An aspartate, charged and conspicuous among the alanines of its helix, marks the site where a nanobody (VHH) is modelled against a DUF6471 domain-containing protein from Caulobacterales. All structures and binding outcomes here are predictions, with no experimental measurements behind them.

Target sequence: MTIPVTPVAAAPRVIQKVPVKAILKAELKRRDMTYADLVACLAAQGVTETEANLRNKISRGAFTAAFFIQCLTAIGCDVVQIRPSAPASQE

Starting nanobody: EVQLVESGGGLVQPGGSLTLSCAASGFTFSRYLMAWYRQAPGKKRELVAYINTGGKPHYMKSVKGRFTISRDNAKNSVYLQMNSLRAEDTAVYYCAALRSGSTTAYWGQGTLVTVSS

This is the structural model for those sequences.
Amino acid sequence: MTIPVTPVAAAPRVIQKVPVKAILKAELKRRDMTYADLVACLAAQGVTETEANLRNKISRGAFTAAFFIQCLTAIGCDVVQIRPSAPASQE
Amino acid sequence: EVQLVESGGGLVQPGGSLTLSCAASGFTFSRYLMAWYRQAPGKKRELVAYINTGGKPHYMKSVKGRFTISRDNAKNSVYLQMNSLRAEDTAVYYCAALRSGSTTAYWGQGTLVTVSS
Repeated sequence: MTIPVTPVAAAPRVIQKVPVKAILKAELKRRDMTYADLVACLAAQGVTETEANLRNKISRGAFTAAFFIQCLTAIGCDVVQIRPSAPASQE
Repeated sequence: EVQLVESGGGLVQPGGSLTLSCAASGFTFSRYLMAWYRQAPGKKRELVAYINTGGKPHYMKSVKGRFTISRDNAKNSVYLQMNSLRAEDTAVYYCAALRSGSTTAYWGQGTLVTVSS
């Protein structure tokens, strides 16, 4: 009998003070994009989302990880910093 | 009728340059975010660069510093200057028009760029 192997969740020190909605908002702001622009970018990826639903999900901050990745992919964001890096210490 | 017509694709050696153009008609060009996507054989179509209605560009990491997107609202056109081309840039390049708030995107027919020694 084979037991499925699940990835080990080793999640120790995640006192993340920056909520995921703040990360998404920052990446949109970095790109000078509105939520309406994000709707259009999602449509280009084959994902249909109304602006009202998108705004609601983002304001509540309780969107799924799948939705979060979908939005980042739609705006061409392939790297996000979860932990703040020290200034000028990592060249 | 909405039309996006790409041109400027071709065969080029690694390290070479090409300029892609996309001529738009049938919509209010200045109100659209314009983008270039590309699709290599056997791969999913991926974003390359876009330029918002205010003219601010954004680039994927793989092309930043090598590609320059620009738009000319008077000519209803968007351009992609591709420098320092690599074999990995080989793809069909598509022009796309994305209206803020719309769930529908417009696409061109694509223009082939081949980078081969």

Numbering is sequential along each chain and follows no antibody scheme. The aspartate is target Asp37, and the binder's CDR3 lies along its helix, over Ala36, Ala40, Cys41 and Ala44. CDR2 faces target Arg30 to Met33, while framework residues reach target Ala44 and Gly76. The starting nanobody is the first running best, and each candidate is built on the current running best and compared with it.

## Ala105 to Val

Binder Ala105, in CDR3, rests against target Ala44. With Val in its place, predicted affinity increases, and the candidate becomes the running best. Val105 covers both target Ala43 and Ala44, a wider nonpolar contact that probably outweighs the loss of packing by binder Leu98 on Ala44 and binder Thr103 on Thr48.

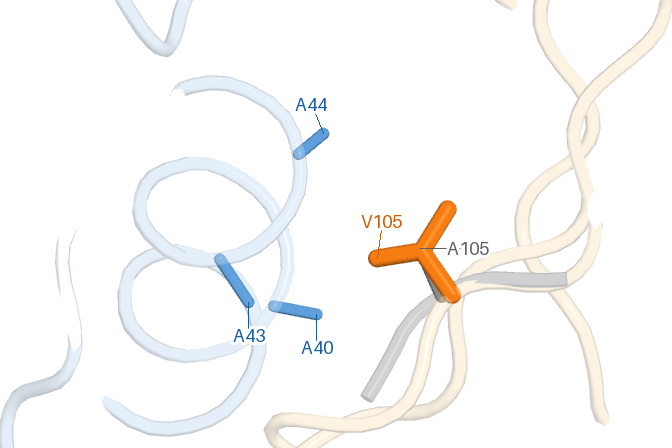
Binder Ala105 to Val, with the old side chain gray, the new one orange and target Ala40, Ala43 and Ala44 blue. The close-ups each come from a single predicted structure, whose polar contacts are dashed; the text counts only contacts that most of the models share.

## Gly101 to Tyr and Val105 to Trp

Two CDR3 residues become aromatic: Gly101, whose backbone hydrogen-bonds to that of target Ala36, and Val105, which covers target Ala43 and Ala44. Predicted affinity falls sharply, and neither replacement is kept. The binder cannot be placed reliably on the target. The rings may be too bulky for this close approach, though their effects cannot be separated here.

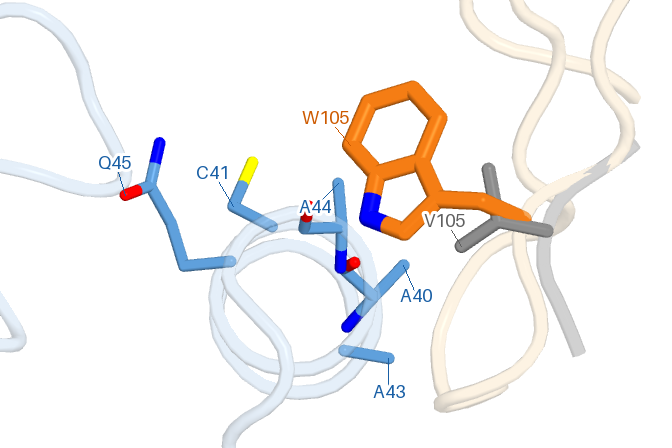
Binder Val105 to Trp, overlaid on the earlier design's pose, with target Ala40, Cys41, Ala43, Ala44 and Gln45.

## Ser100 to Thr

Ser100 of CDR3 lies against target Ala36 and hydrogen-bonds to Asp37. Replacing it with Thr is expected to reduce affinity, so the running best stands. Thr100 makes the same contacts, which leaves the result unexplained, although its extra methyl group may fit poorly.

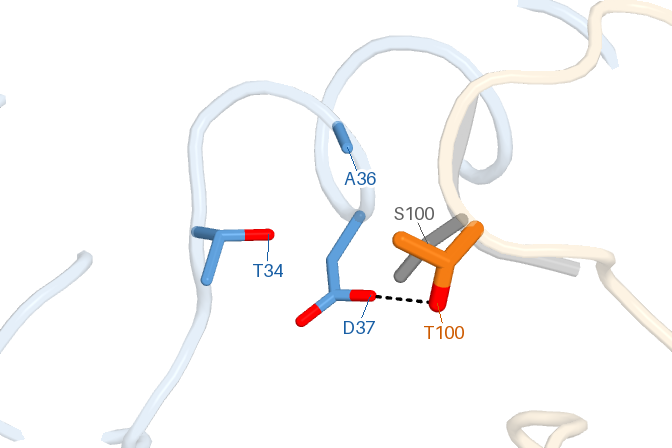
Binder Ser100 to Thr, beside target Thr34, Ala36 and Asp37.

## Ser100 to Ala

This replacement removes the hydroxyl through which binder Ser100 bonds to target Asp37. Predicted affinity rises, and Ala100 joins Val105 in the running best. Its methyl group touches target Ala36 and Asp37, while binder Lys56 loses packing against Asp32. A compact side chain apparently matters more here than the hydrogen bond.

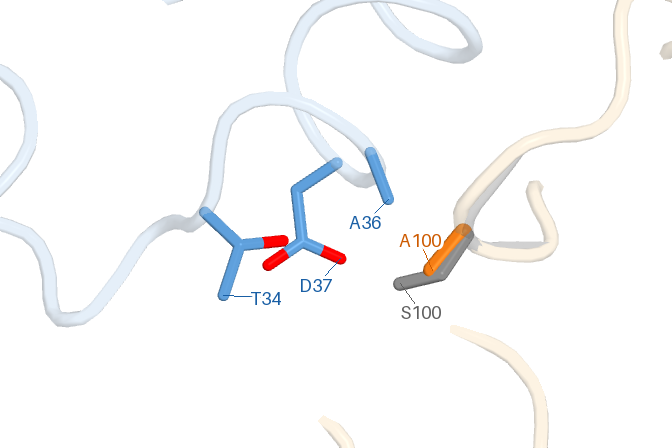
Binder Ser100 to Ala, beside target Thr34, Ala36 and Asp37.

## Leu33 to Ile

Binder Leu33, in CDR1, only grazes target Met33. Exchanging it for Ile leaves predicted affinity about the same, and Leu stays. Ile33 rests against target Asp37, where a hydrocarbon beside a charged residue probably adds little.

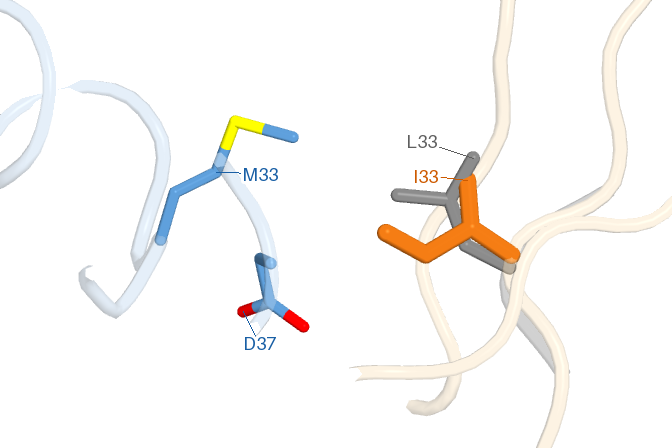
Binder Leu33 to Ile, near target Met33 and Asp37.

## Asn52 to Lys

Asn52 of CDR2, in faint contact with target Arg31 and Asp32, becomes a positively charged Lys. Predicted affinity is essentially unchanged, and the replacement is not adopted. Lys52 lies against target Asp32, hydrogen-bonds to its backbone and forms a salt bridge with Asp37. The cost of desolvating and ordering a lysine may cancel these gains.

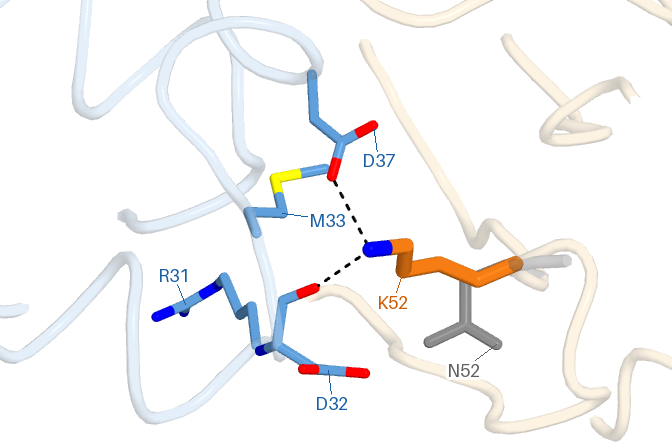
Binder Asn52 to Lys, with target Arg31, Asp32, Met33 and Asp37.

## Ala100 to His

Binder Ala100, which touches target Ala36 and Asp37, becomes His. A large decrease in predicted affinity follows, so Ala remains. His100 keeps only the Ala36 contact, suggesting that a ring cannot settle where the methyl group fits.

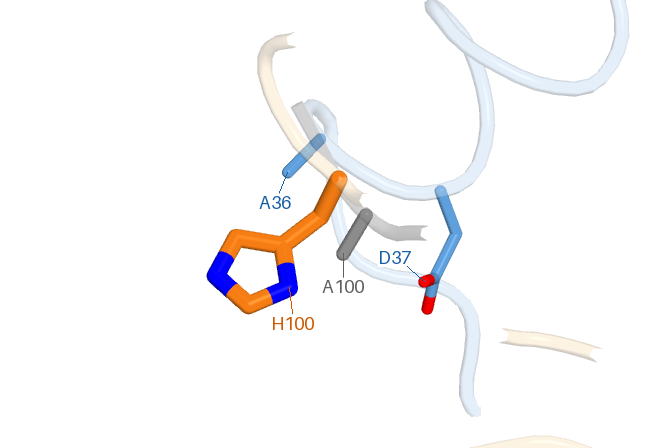
Binder Ala100 to His, beside target Ala36 and Asp37.

## His58 to Gly and Ala100 to Val

His58 of CDR2 brushes target Arg31, Ile75 and Gly76, and binder Ala100 meets target Ala36 and Asp37. Changing them to Gly and Val is expected to reduce affinity greatly, and both are dropped. No dependable binding arrangement emerges. Val is branched like Thr and may crowd the helix, while Gly may loosen CDR2, but neither is tested alone.

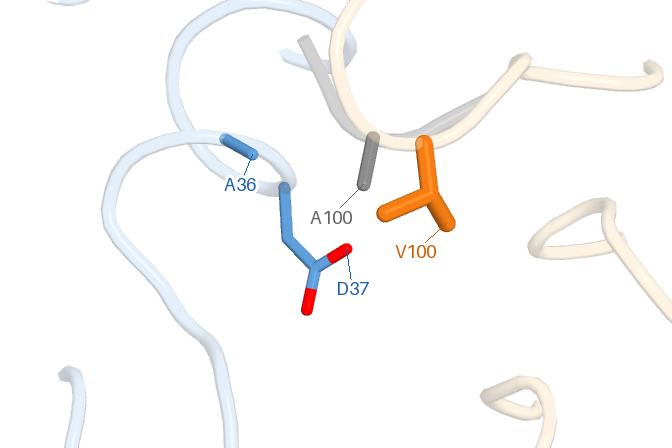
Binder Ala100 to Val, with target Ala36 and Asp37.

## Tyr50 to Ala and Ala100 to Leu

Tyr50 of CDR2, which contacts target Met33 and hydrogen-bonds to the Ile75 backbone, shrinks to Ala. Binder Ala100, against target Ala36 and Asp37, grows to Leu. Predicted affinity falls steeply, leaving the running best in place. The modelled complex is too uncertain to assign contacts; crowding at position 100, loss of the ring or both could be responsible.

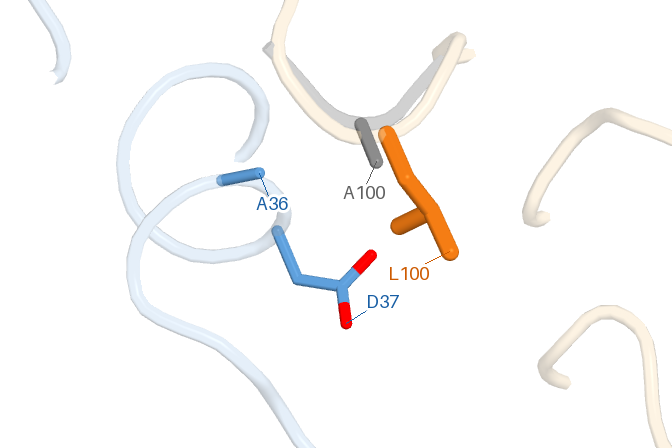
Binder Ala100 to Leu, overlaid on the earlier design's pose, with target Ala36 and Asp37.

## Ser102 to Gly

Ser102 of CDR3 makes only glancing contact with target Val39, Ala40 and Ala43. With Gly here, predicted affinity decreases markedly, and Ser is retained. Gly102 still skims Val39 and Ala40, while binder Ala100 loses target Asp37. These small changes hardly explain the result; added flexibility may unsettle the loop.

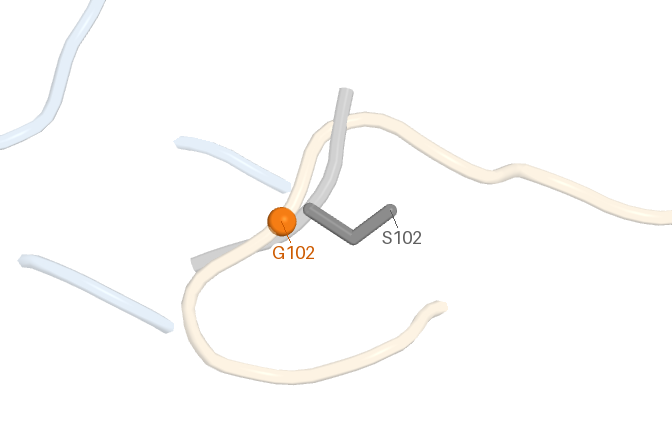
Binder Ser102 to Gly, with no target residue close enough to be drawn.

## Asn52 to Asp

Binder Asn52, at the fringe of target Arg31 and Asp32, takes on a negative charge with little change in shape. Predicted affinity falls far below that of the running best, which stands. Asp52 has no persistent target contact. Repulsion from target Asp32 and Asp37 is plausible, and fits the tolerance for Lys here.

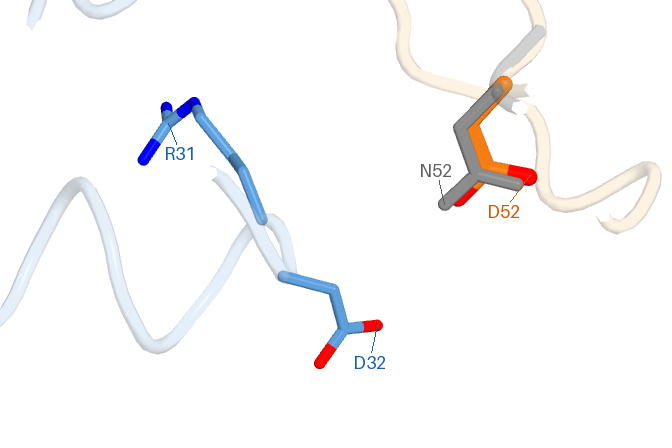
Binder Asn52 to Asp, near target Arg31 and Asp32.

## Leu33 to Phe

An aromatic ring replaces binder Leu33, which lightly touches target Met33. The replacement is expected to reduce affinity and is discarded. Phe33 reaches target Met33, Asp37 and Cys41, so it does not lack contacts. The ring may instead shield Asp37 from water without offering a polar partner.

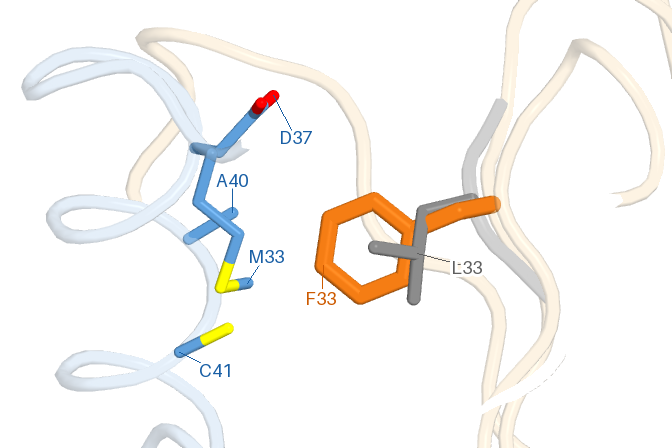
Binder Leu33 to Phe, with target Met33, Asp37, Ala40 and Cys41.

## Gly101 to His

Binder Gly101, bonded backbone to backbone with target Ala36, becomes His. Predicted affinity decreases sharply, and Gly stays. His101 leans on Ala36 and hydrogen-bonds to target Glu51, but the backbone bond disappears. The side chain probably disturbs the loop's close fit to the helix.

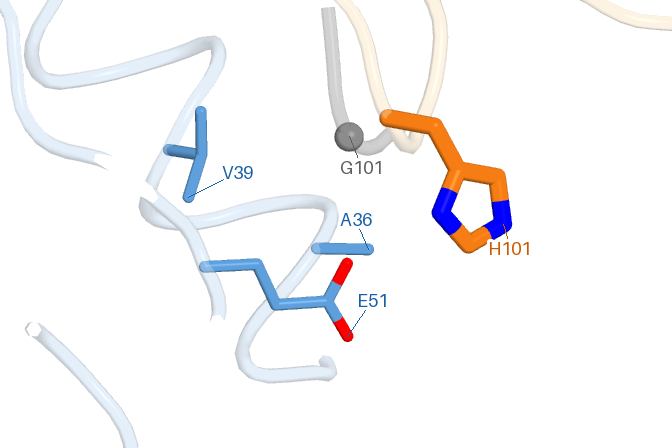
Binder Gly101 to His, near target Ala36, Val39 and Glu51.

## Gly101 to Ile

The same glycine, with its bond to target Ala36, is exchanged for branched, nonpolar Ile. This candidate shows a large fall in predicted affinity and is set aside. Ile101 holds no stable target contact, and binder Ala100 loses target Asp37. CDR3 appears displaced, and new CDR2 hydrogen bonds to target Arg31 do not compensate.

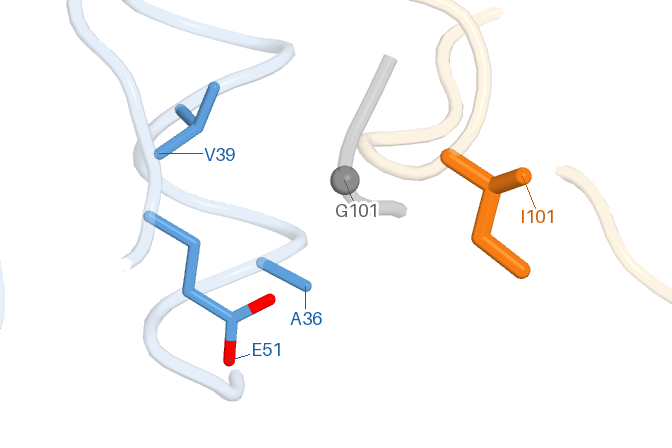
Binder Gly101 to Ile, near target Ala36, Val39 and Glu51.

## Leu98 to Val and Ser102 to Gly

Two CDR3 residues are shortened: Leu98, seated on target Ala40, Cys41 and Ala44 in the running best, and Ser102, which skims target Val39, Ala40 and Ala43. Predicted affinity falls heavily, and neither is carried forward. Val98 misses Cys41, and binder Ala100 loses target Ala36 and Asp37. Because Gly102 alone gives a large predicted loss, the effect of Val98 is unresolved.

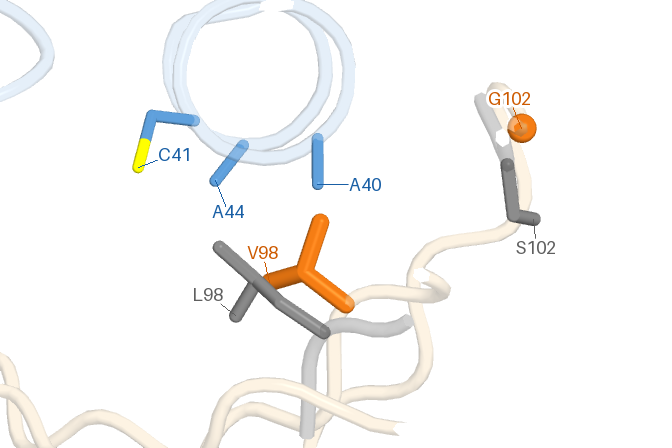
Binder Leu98 to Val and Ser102 to Gly, with target Ala40, Cys41 and Ala44.

## Lys56 to His

Lys56 of CDR2 hydrogen-bonds to the backbone of target Arg30 and forms a salt bridge with Asp32. With His, predicted affinity decreases, so Lys is kept. His56 makes neither interaction and merely grazes Asp32, probably because it is shorter and mostly uncharged.

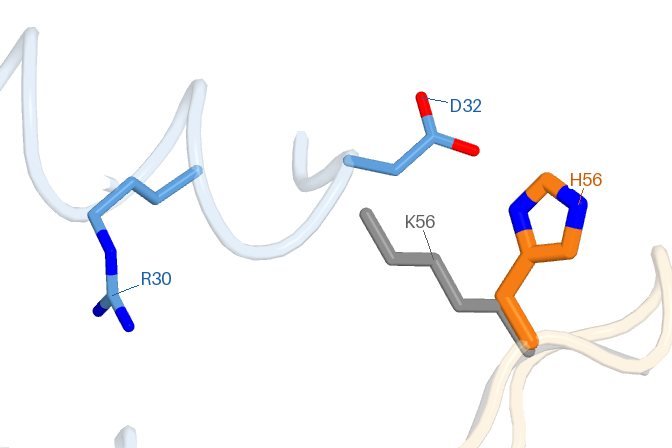
Binder Lys56 to His, beside target Arg30 and Asp32.

## Gly101 to Leu

Leu, which branches farther from the backbone than Ile, replaces binder Gly101 at its hydrogen bond to target Ala36. It is expected to reduce affinity substantially, and the running best is unchanged. Leu101 preserves the bond and touches target Ala36 and Glu51, although binder Ala100 loses Asp37 and binder Tyr50 loses its bond to Ile75. The backbone bond alone thus seems insufficient; the loop may need the small size or backbone angles of glycine.

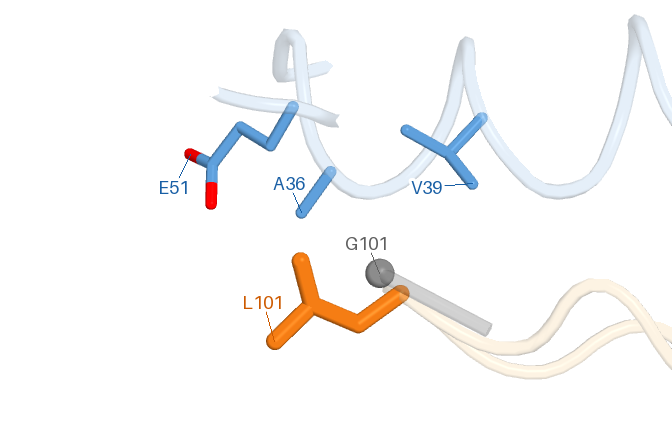
Binder Gly101 to Leu, near target Ala36, Val39 and Glu51.

## Tyr50 to Leu and His58 to Asn

Two CDR2 rings give way to smaller side chains. Tyr50 contacts target Met33 and bonds to the Ile75 backbone, while His58 brushes target Arg31, Ile75 and Gly76. Together the replacements are expected to enhance affinity, and both enter the running best.

Asn58 lies against target Arg31 and hydrogen-bonds to its backbone, whereas Leu50 only just reaches target Cys41. Binder Leu47 gains packing on target Ile75 and Gly76, as does binder Leu33 on Asp37. Binder Lys56 loses its salt bridge, and binder Met60 leaves Gly76. The smaller residues may let neighboring surfaces settle together, but neither can be credited alone.

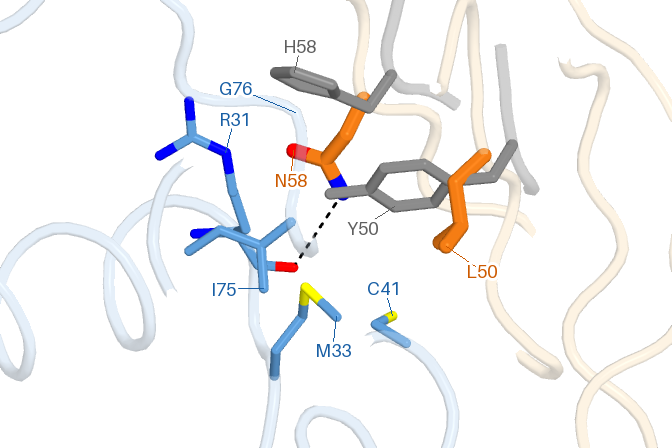
Binder Tyr50 to Leu and His58 to Asn, with target Arg31, Met33, Cys41, Ile75 and Gly76.

## The resulting design

The best design overall carries Leu50, Asn58, Ala100 and Val105. Its predicted affinity is far higher than that of the start, and its interface is modelled with moderate confidence.

Final nanobody: EVQLVESGGGLVQPGGSLTLSCAASGFTFSRYLMAWYRQAPGKKRELVALINTGGKPNYMKSVKGRFTISRDNAKNSVYLQMNSLRAEDTAVYYCAALRAGSTTVYWGQGTLVTVSS

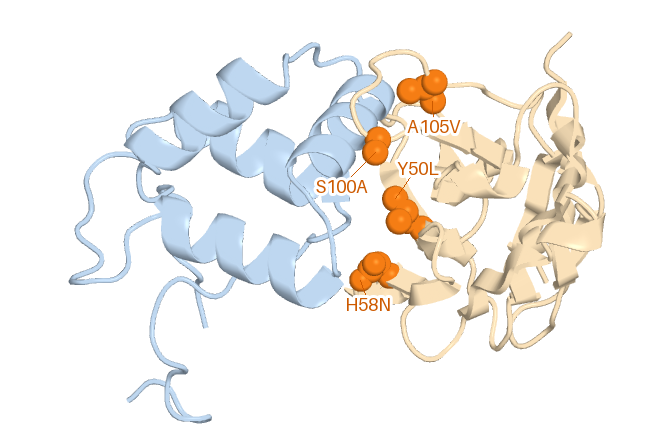
The final complex, with the target pale blue, the binder pale orange and side chains that differ from the start as orange spheres.

The predictions favor a CDR3 that fits closely along the target's alanine-rich helix. They prefer a small Ala at binder position 100 and Gly at 101, both against target Ala36, with Ser retained at 102. Medium-sized nonpolar side chains cover the rest: binder Leu98 on target Ala40 and Cys41, and Val105 on Ala43 and Ala44, flanked by framework Tyr37 and Trp107.

Around target Arg30 to Asp32, the predictions favor polar side chains that reach the backbone: binder Lys56, and Asn58 in combination with Leu50. Framework Leu47, Met60 and Lys61 extend the interface over target Ile75, Gly76, Asp78 and Val79. The changes predicted to be worth avoiding in the binder are bulk at 100 or 101, Gly at 102, negative charge at 52, Phe at 33 and His at 56, even where they add contacts.